The target is a bacterial GIY-YIG nuclease family protein; related domains are known for cutting DNA. Its sequence is: MSWFTYLVECSDGSYYVGITKDLASRVAEHNAGKGASWTRIRRPVKLRFAQPFPSKSDARKREAEIKGWRREKKEALWRSAVNVLGSPG

The binder is an antibody Fv, a heavy and a light variable domain. The starting design reads: VH: EVQLVESGGGVVQPGRSLRLSCAASGFTSDSYSDHWVRQAPGKGLEWVAVIFVKGGYIYYADSVKGRFTISRDNSKSTLYLQMNNLRAEDTAVYYCARDRGGSGSGSPYNPWLLAYWGQGTLVTVSS VL: QSVLTQPPSVSAAPGQKVTISCSGSSSNIGYGEVSWYQQLPGTAPKLLIYDDNKRPSGIPDRFSGSKSGTSATLGITGLQTGDEADYYCGTLDLSKMTLVFGGGTKLTVL

A model of the two together, with the target as the first chain:
């Protein structure tokens, strides 16, 4: 039912933002080298942020918004209360 | 002093409905998740549902989807579990639980960590 | 059947040490932070260990936690008769987007 906008941290510390219906499968695809060209050469990746939406369209809007953010704003995102994964201390 | 207190348990026949309440007091965080967890007599813990205060996200265990509805009334600091079409296997003590909560911007926050628990309320589904 | 696997029971004498294992998968223990809960007879569960290895205020340091790969371990040293309880591990399962628990381990102090 839900689509997620998600953010992974790559092995070189860069961030990759995407959308998916299945967070675990998508992260596994990235780590198997079957996700995206950016992440394929920057494995392993770690899922840091996920925000659920009722539609693919809403998730894509959020993805586009986050992609335009500076690094520090992206980092603040996974500590925010809209992150259903949380941010352990 | 923080406190969670469940109420609304009782004995009901299969197919009937029951609504549980959980009153929260003493908490200062405005970012948290509330959960229901149940425990059948002599059995282990089974997670039932969560509601996130921020964003209103809701997830259910497969065993209760379509029959149970979690909700909140923020003005009363009260969490609810509406249980419809009850079955014998729903017999359990029902606990409400809350995560540790966020405090300030950038604080650690784990909505899947059950830091606070109520005393539980017994629901018995029996003919 | 619980998603996370724990031994059904463990036992040891007062003063001794036990460990309780919790086995999962890459979608749960391998991803998320593990919490442990203690349930004394006739009471509600309480948080014992969080974020794999951290203790809440009031929990003595003879309780410890660790995680490696897809397994987590609760350690209890200096066993006391008051430690007789059921112990549960719990964590997020990313595939289900649910909190999952182990089946529980009954600790008997003989």
């Amino acid at each position: 039912m839900s689509w997620f906008t998600y953010l992974v941290e790559c092995s070189d510390g860069s961030y990759y933002v995407g959308i998916t219906k299945d967070l675990a499968s998508r992260v596994a695809e990235h780590n198997a080298g079957k996700g995206a060209s950016w992440t394929r050469i920057r494995r392993p990746v770690k899922l840091r942020f996920a925000q659920p939406f009722p539609s693919k369209s809403d998730a894509r809007k959020r993805e586009a918004e986050i992609k335009g953010w500076r690094r520090e704003k992206k980092e603040a995102l996974w500590r925010s209360a809209v992150n259903v994964l949380g941010s352990p201390g | 002093e923080v406190q969670l207190v469940e109420s609304g348990g009782g004995v009901v026949q299969p197919g009937r409905s029951l609504r549980l309440s959980c009153a929260a007091s003493g908490f200062t965080s405005d970012s948290y998740s509330d959960h229901w967890v149940r425990q059948a007599p002599g059995k282990g813990l089974e997670w039932v549902a969560v509601i996130f205060v921020k964003g209103g996200y809701i997830y259910y265990a497969d065993s209760v989807k379509g029959r149970f509805t979690i909700s909140r009334d923020n003005s009363k600091s009260t969490l609810y579990l509406q249980m419809n079409n009850l079955r014998a296997e729903d017999t359990a003590v029902y606990y409400c639980a809350r995560d540790r909560g966020g405090s300030g911007s950038g604080s650690p926050y784990n909505p899947w960590l059950l830091a606070y628990w109520g005393q539980g309320t017994l629901v018995t589904v029996s003919s | 059947q619980s998603v996370l696997t724990q031994p059904p029971s463990v036992s040891a004498a007062p003063g001794q040490k036990v460990t309780i294992s919790c086995s999962g998968s890459s979608s749960n223990i391998g991803y998320g932070e593990v919490s442990w809960y203690q349930q004394l007879p006739g009471t509600a569960p309480k948080l014992l260990i969080y974020d794999d290895n951290k203790r809440p205020s009031g929990i003595p340091d003879r309780f410890s936690g660790s995680k490696s790969g897809t397994s987590a371990t609760l350690g209890i040293t200096g066993l006391q008769t008051g430690d007789e309880a059921d112990y549960y591990c719990g964590t997020l399962d990313l595939s289900k987007m649910t909190l999952v628990f182990g089946g529980g381990t009954k600790l008997t102090v003989l």

Antibody residues are numbered sequentially along each chain, not by an antibody scheme. In the starting model, the binder sits on a largely greasy stretch of the target, from Ala81 to Gly89, with Leu47, Gln51 and Pro52 alongside. In the second heavy-chain loop, Phe52 and Tyr57 cover target Val84, Lys54 lies on Ala81, and Tyr57 also hydrogen-bonds to Gln51. In the third heavy-chain loop, Pro108, Tyr109 and Pro111 follow the target from Ala81 to Gly89, while Trp112 hydrogen-bonds to the backbone of Val84. From the light chain, Tyr31 meets Leu47 and Leu85, Glu33 touches Pro88, Leu94 covers Leu23, Ala24 and Leu47, and Met97 reaches Val84.

Structures and binding effects here are all computed, not measured in any experiment.

## Light E33Y

Does the light E33Y variant, with its mutation in the first light-chain loop, enhance binding of the binder to the target?

Yes, it is predicted to enhance binding, and tyrosine is carried forward. Glu33 rests on target Pro88, and Tyr33 rests there too, so the contact keeps its place but changes its chemistry. An aromatic ring probably suits a proline better than a charged carboxylate does. The one recorded loss is elsewhere: heavy Tyr57 no longer touches Val82.

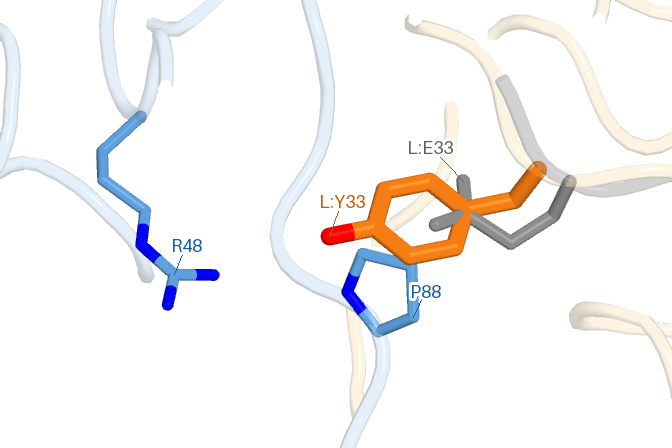
Light E33Y with target residues Arg48 and Pro88; the old side chain is gray, the new one orange and the target blue. These views use one predicted model apiece and draw its polar contacts as dashes; the text follows the consensus of the predictions, so the two can differ.

## Heavy W112M

I am working through a panel of designs and would really appreciate your view: does heavy W112M, in the third heavy-chain loop, make the binder stick better to the target?

No, it is predicted to make binding much worse, so Trp112 stays. In the current lead, the side chain of Trp112 hydrogen-bonds to the backbone of target Val84. With Met112, the model no longer places the binder reliably, so no new contacts can be read. Methionine is greasy but cannot make that side-chain hydrogen bond, which may be part of the reason.

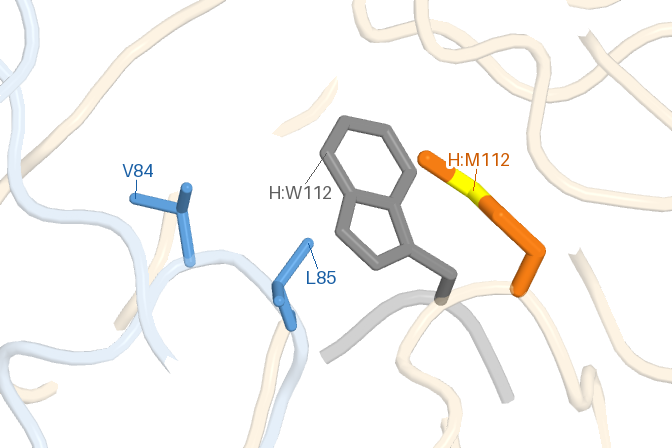
Heavy W112M, drawn with target residues Val84 and Leu85.

## Heavy S29D/P108S

Explain whether the heavy S29D/P108S variant, mutated in the first and third heavy-chain loops, gains or loses affinity for the target compared with the current lead.

Neither; affinity is predicted to be roughly conserved, and the lead is unchanged. Position 29 has no steady target contact as serine or as aspartate. At position 108, proline covers target Pro88 and Gly89, whereas the smaller serine keeps only Pro88. Nearby, heavy Ser103 gains a contact with Ala81, and heavy Gly104 forms a backbone-to-backbone hydrogen bond with Arg79. These gains may offset the loss, though the pair doesn't show what each mutation does alone.

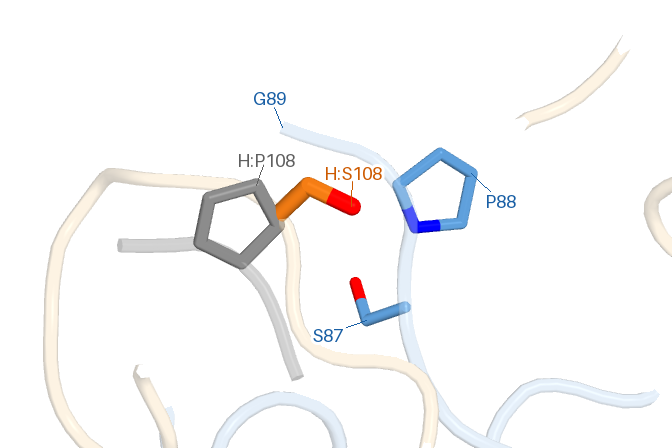
Heavy P108S, drawn with target residues Ser87, Pro88 and Gly89.

## Light Y31F

Describe the predicted binding consequence of the light Y31F variant, mutated in the first light-chain loop.

None, or close to it; tyrosine stays in the lead. Tyr31 has no steady target contact in the current lead, while Phe31 settles against Leu47 and Leu85. Phenylalanine is tyrosine without the hydroxyl, so it suits these greasy leucines. Why the added contact brings no predicted gain isn't clear from the model.

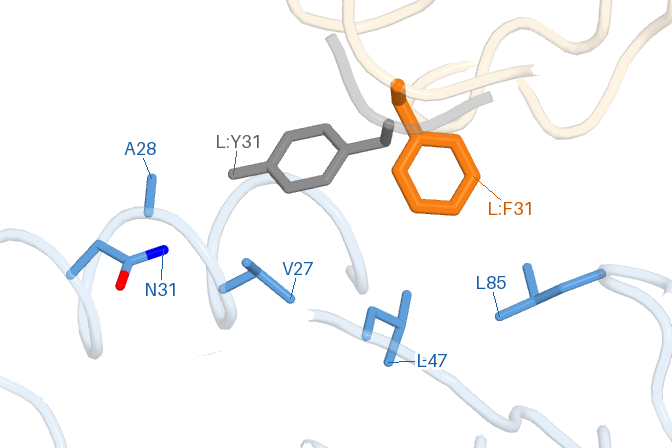
Light Y31F, drawn with target residues Val27, Ala28, Asn31, Leu47 and Leu85.

## Heavy P111W/light Y31V

State whether heavy P111W/light Y31V, which pairs a mutation in the third heavy-chain loop with one in the first light-chain loop, is favourable or unfavourable for binding.

Unfavourable, by prediction, and neither mutation is kept. Pro111 lies against target Leu85 and Gly86. Trp111 holds both, adds Val84, and hydrogen-bonds to the backbone of Asn83. Val31 only grazes Val27. The binder also shifts: heavy Tyr109 gives up Ala81 and its backbone hydrogen bond with Ser87, and light Tyr33 leaves Pro88. The bulk of tryptophan may force that shift, but the pair can't tell us which mutation is responsible.

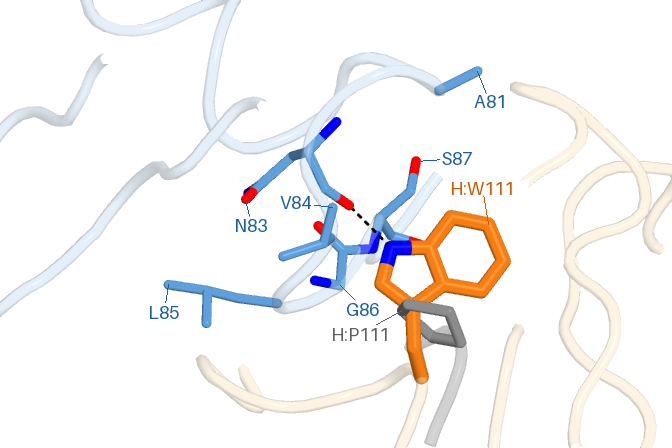
Heavy P111W, drawn with target residues Ala81, Asn83, Val84, Leu85, Gly86 and Ser87.

## Heavy S31F

Would you please tell me where the heavy S31F variant, mutated in the first heavy-chain loop, stands relative to the current lead in terms of binding the target?

About level with it, according to the model, so serine stays. Ser31 makes only marginal contact with target Ala81, and Phe31 covers that residue properly. Alanine is small, so it probably offers a large ring little to hold. A fuller contact at the edge isn't necessarily a stronger one.

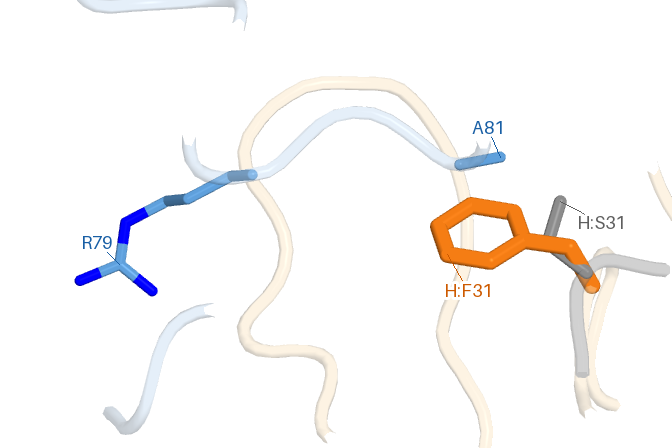
Heavy S31F, drawn with target residues Arg79 and Ala81.

## Light Y31D

Does the light Y31D variant, in the first light-chain loop, enhance binding of the binder to the target?

No, it is predicted to reduce binding, and Tyr31 remains. Tyr31 has no steady contact in the current lead. Asp31 gains a hydrogen bond to target Lys46, but through its own backbone, not its new side chain. Light Tyr33 also gains a hydrogen bond to Arg48, while light Lys67 comes close to Lys46, which carries the same charge. A small, charged side chain is probably a poor match for the nearby leucines, Leu47 and Leu85.

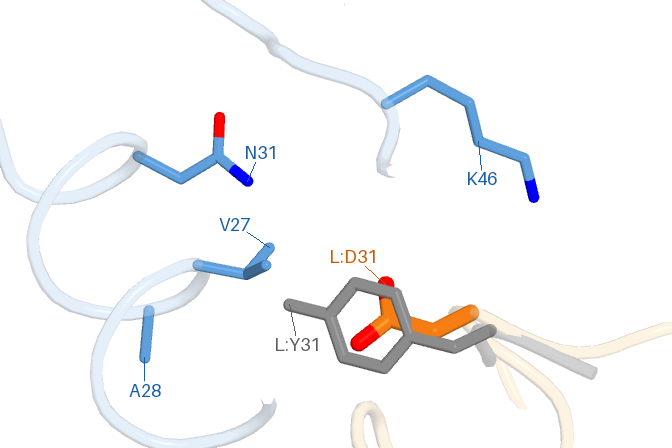
Light Y31D, drawn with target residues Val27, Ala28, Asn31 and Lys46.

## Heavy G55T/P108K

I am working through a panel of designs and would really appreciate your view: does heavy G55T/P108K, with mutations in the second and third heavy-chain loops, make the binder stick better to the target?

Yes, it is predicted to improve binding, and both mutations join the current lead. Gly55 has no steady target contact, whereas Thr55 reaches Ala81 and Val82. Pro108 touches Pro88 and Gly89; Lys108 keeps Gly89, and heavy Asn110 now covers Pro88. Tyr57 regains Val82, while Tyr109 trades Ala81 for Gly86. Threonine's added side chain plausibly helps, since glycine has none, but the two mutations are not separated.

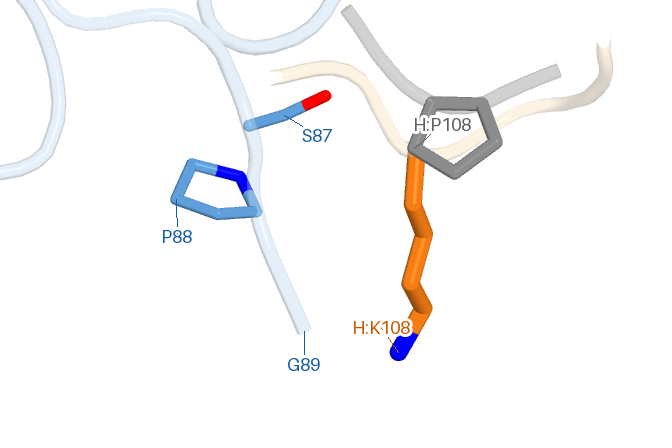
Heavy P108K, drawn with target residues Ser87, Pro88 and Gly89.

## Heavy R100P

Explain whether the heavy R100P variant, mutated early in the third heavy-chain loop, gains or loses affinity for the target compared with the current lead.

It loses a great deal of affinity, by prediction, and arginine stays. Arg100 has no steady target contact and Pro100 only brushes Pro88, so the side chain itself explains little. The wider change is a shifted pose. Lys108 loses Gly89, and Tyr109 loses both Gly86 and its backbone hydrogen bond with Ser87. Proline is rigid, so it may reshape the loop in this sequence.

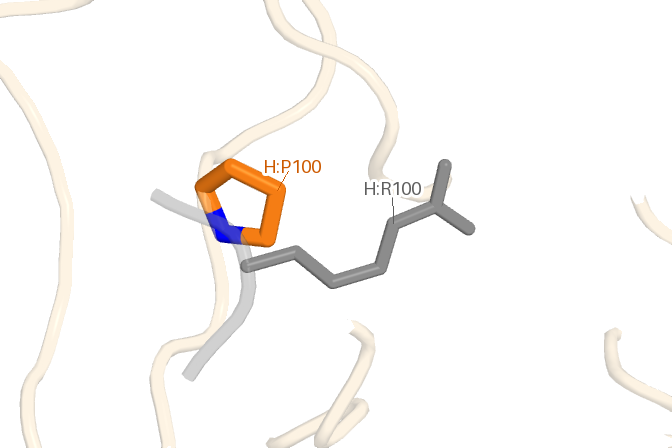
Heavy R100P, with no target residue close enough to be drawn.

## Heavy K54R

Describe the predicted binding consequence of the heavy K54R variant, mutated in the second heavy-chain loop.

None, to within a small margin, and lysine is retained. Lys54 lies on target Ala81, a contact that Arg54 almost gives up. In exchange, heavy Tyr57 hydrogen-bonds to the backbone of Val82 and heavy Tyr59 settles on Val84. Both side chains are long and positively charged, which fits the small predicted effect.

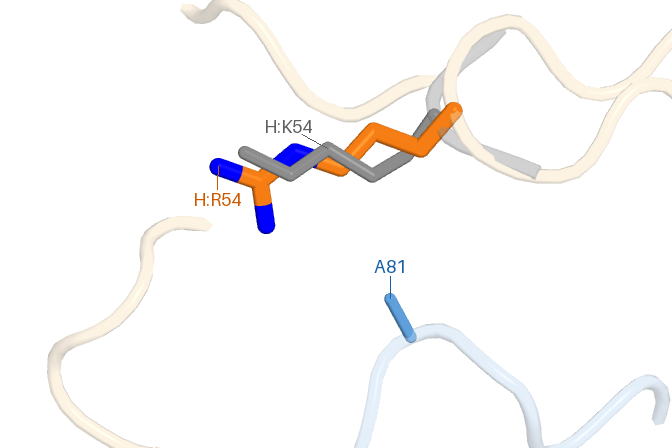
Heavy K54R, drawn with target residue Ala81.

## Light Y33Q

State whether light Y33Q, in the first light-chain loop, is favourable or unfavourable for binding.

Neither; it looks roughly neutral in the prediction, and Tyr33 stays. Tyr33 now hydrogen-bonds to target Lys46 and covers Pro88, while Gln33 barely meets Pro88 and Gly89. Heavy Asn110 also leaves Pro88. Against those losses, light Tyr31 gains a hydrogen bond to the backbone of Leu47, which may compensate.

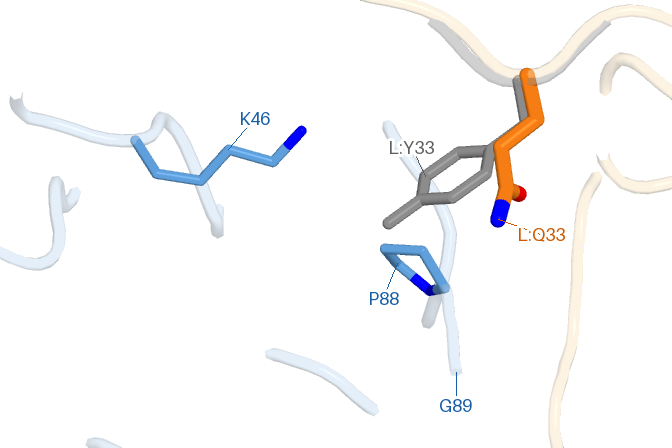
Light Y33Q, drawn with target residues Lys46, Pro88 and Gly89.

## Heavy Y109F

Would you please tell me where the heavy Y109F variant, mutated in the third heavy-chain loop, stands relative to the current lead in terms of binding the target?

Roughly level with it, as modelled, so tyrosine remains. Tyr109 covers target Gly86 and shares a backbone-to-backbone hydrogen bond with Ser87, and Phe109 does exactly the same. The mutation removes only a hydroxyl, which has no recorded contact here, so a small effect makes sense.

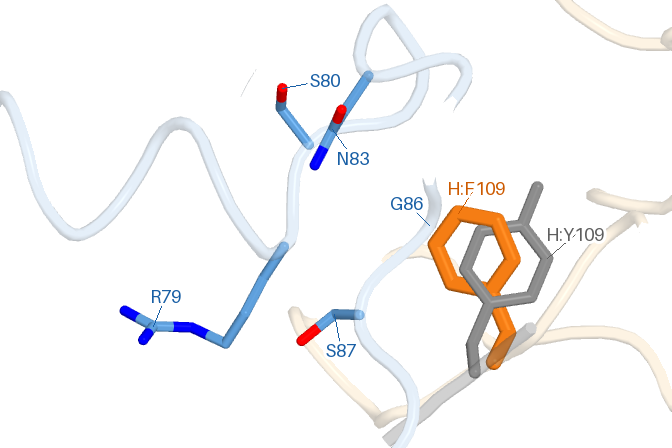
Heavy Y109F, drawn with target residues Arg79, Ser80, Asn83, Gly86 and Ser87.

## Heavy Y59F/R100P/S103Y

Does the heavy Y59F/R100P/S103Y variant, with one mutation in the second heavy-chain loop and two in the third, enhance binding of the binder to the target?

Yes, it is predicted to enhance binding, and all three mutations enter the current lead. Tyr59 only skims target Phe4, Pro52 and Val84, while Phe59 covers all three. Positions 100 and 103 have no steady target contact before or after. Heavy Tyr57 gains a hydrogen bond to Gln51, and light Tyr31 gains one to the backbone of Leu47, though Asn110 leaves Pro88. The greasier Phe59 plausibly suits its neighbours, but the gain belongs to the trio. Pro100, so costly alone, is tolerated in this company, and the contacts don't say why.

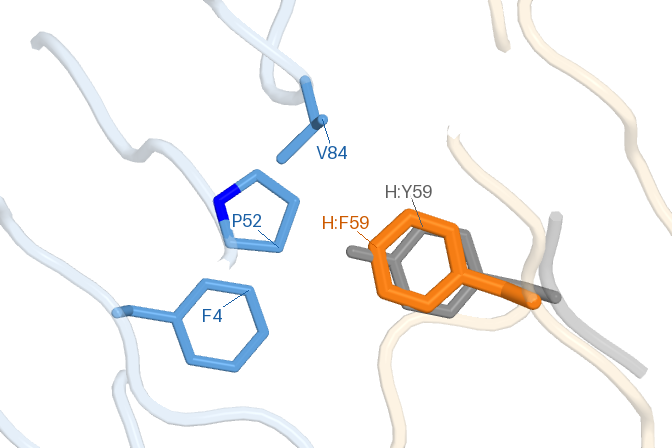
Heavy Y59F, drawn with target residues Phe4, Pro52 and Val84.

## Heavy K54R/light Y31R/light S95R

I am working through a panel of designs and would really appreciate your view: does heavy K54R/light Y31R/light S95R, which places an arginine in each of three loops, make the binder stick better to the target?

No, it is predicted to make binding far worse, and none of the three is kept. The binder adopts a different pose. Lys54 leaves Ala81, and Arg54 instead pairs with target Glu75 while crowding Arg71. Tyr31 gives up Leu47, and Arg31 lands against Arg40, another like charge. Ser95 grazes Asp22 and Ala24, but Arg95 has no steady contact. Repulsion between positive charges may contribute, though the three mutations can't be separated.

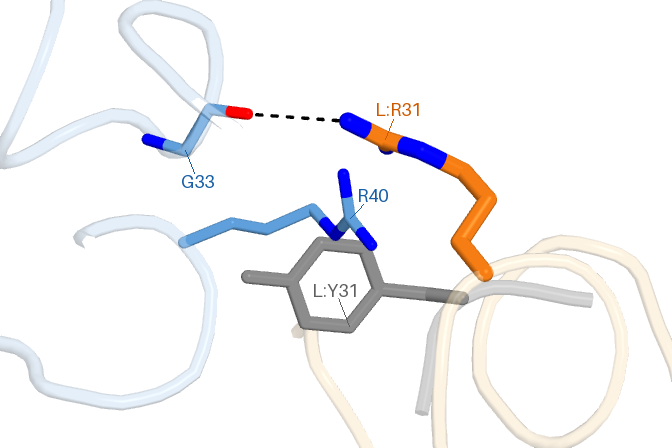
Light Y31R, with the old binder laid onto the new pose and target residues Gly33 and Arg40 drawn.

## Heavy F52S/light Y31W

Explain whether the heavy F52S/light Y31W variant, mutated in the second heavy-chain and first light-chain loops, gains or loses affinity for the target compared with the current lead.

It loses a great deal, by prediction, and neither mutation is adopted. Phe52 covers target Val84, while Ser52 has no steady contact. Trp31 keeps Leu47 and its backbone hydrogen bond, and adds Leu85. Elsewhere, Thr55 leaves Ala81 and Tyr109 loses its hydrogen bond to the backbone of Asn83. Small, polar serine is a poor substitute for a greasy ring over valine, which may explain much of the loss, but the pair leaves the shares unsettled.

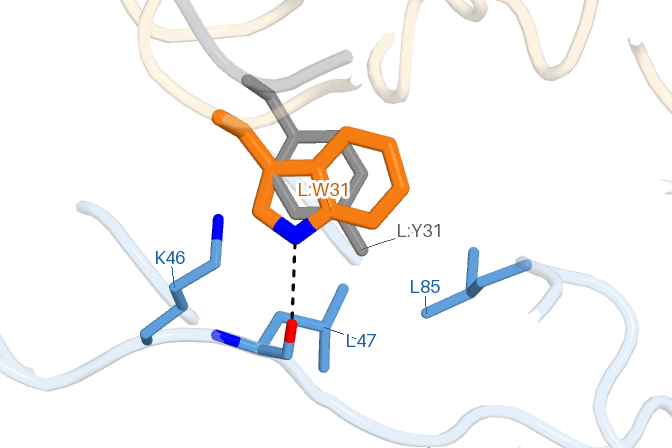
Light Y31W, drawn with target residues Lys46, Leu47 and Leu85.

## The overall best

The best design is the lead carrying light E33Y and heavy G55T, P108K, Y59F, R100P and S103Y. It is predicted to bind far better than the starting design, and its modelled interface is confident. Its sequence is: VH: EVQLVESGGGVVQPGRSLRLSCAASGFTSDSYSDHWVRQAPGKGLEWVAVIFVKTGYIFYADSVKGRFTISRDNSKSTLYLQMNNLRAEDTAVYYCARDPGGYGSGSKYNPWLLAYWGQGTLVTVSS VL: QSVLTQPPSVSAAPGQKVTISCSGSSSNIGYGYVSWYQQLPGTAPKLLIYDDNKRPSGIPDRFSGSKSGTSATLGITGLQTGDEADYYCGTLDLSKMTLVFGGGTKLTVL

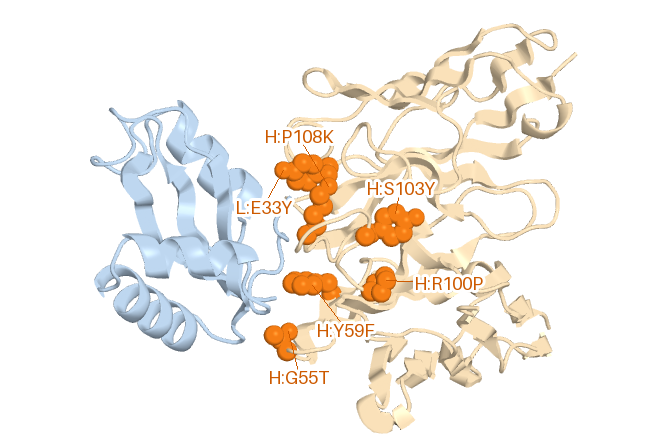
The whole final complex, target pale blue and binder pale orange, with side chains that differ from the start as orange spheres.

## What does this target want from a binder?

The predictions favor a mostly greasy, aromatic surface laid along target residues 81 to 89, with support around Leu47 and Pro52. On the heavy chain, Trp112 looks hardest to replace, at least by methionine. Phe52 covers Val84 and is best kept large and greasy, although its only replacement was tested alongside another mutation. Phe59 covers the same region, and Thr55 reaches Ala81 and Val82; both arrived in winning combinations, so their separate worth is unproven. Position 109 accepts tyrosine or phenylalanine, and position 54 accepts lysine or arginine when changed alone.

On the light chain, position 33 favors tyrosine over glutamate, yet glutamine does about as well as tyrosine. Position 31 does well with tyrosine or phenylalanine and poorly with aspartate; valine, arginine and tryptophan appear only in losing combinations. Heavy Tyr57 and light Leu94 and Met97 also carry contacts, but were never varied.

What should be avoided? The predictions caution against a charged aspartate at light 31, several added arginines at once, and proline at heavy 100 without its companions. They also show that more contacts need not mean stronger binding: what matters as well is whether the whole binder keeps its pose.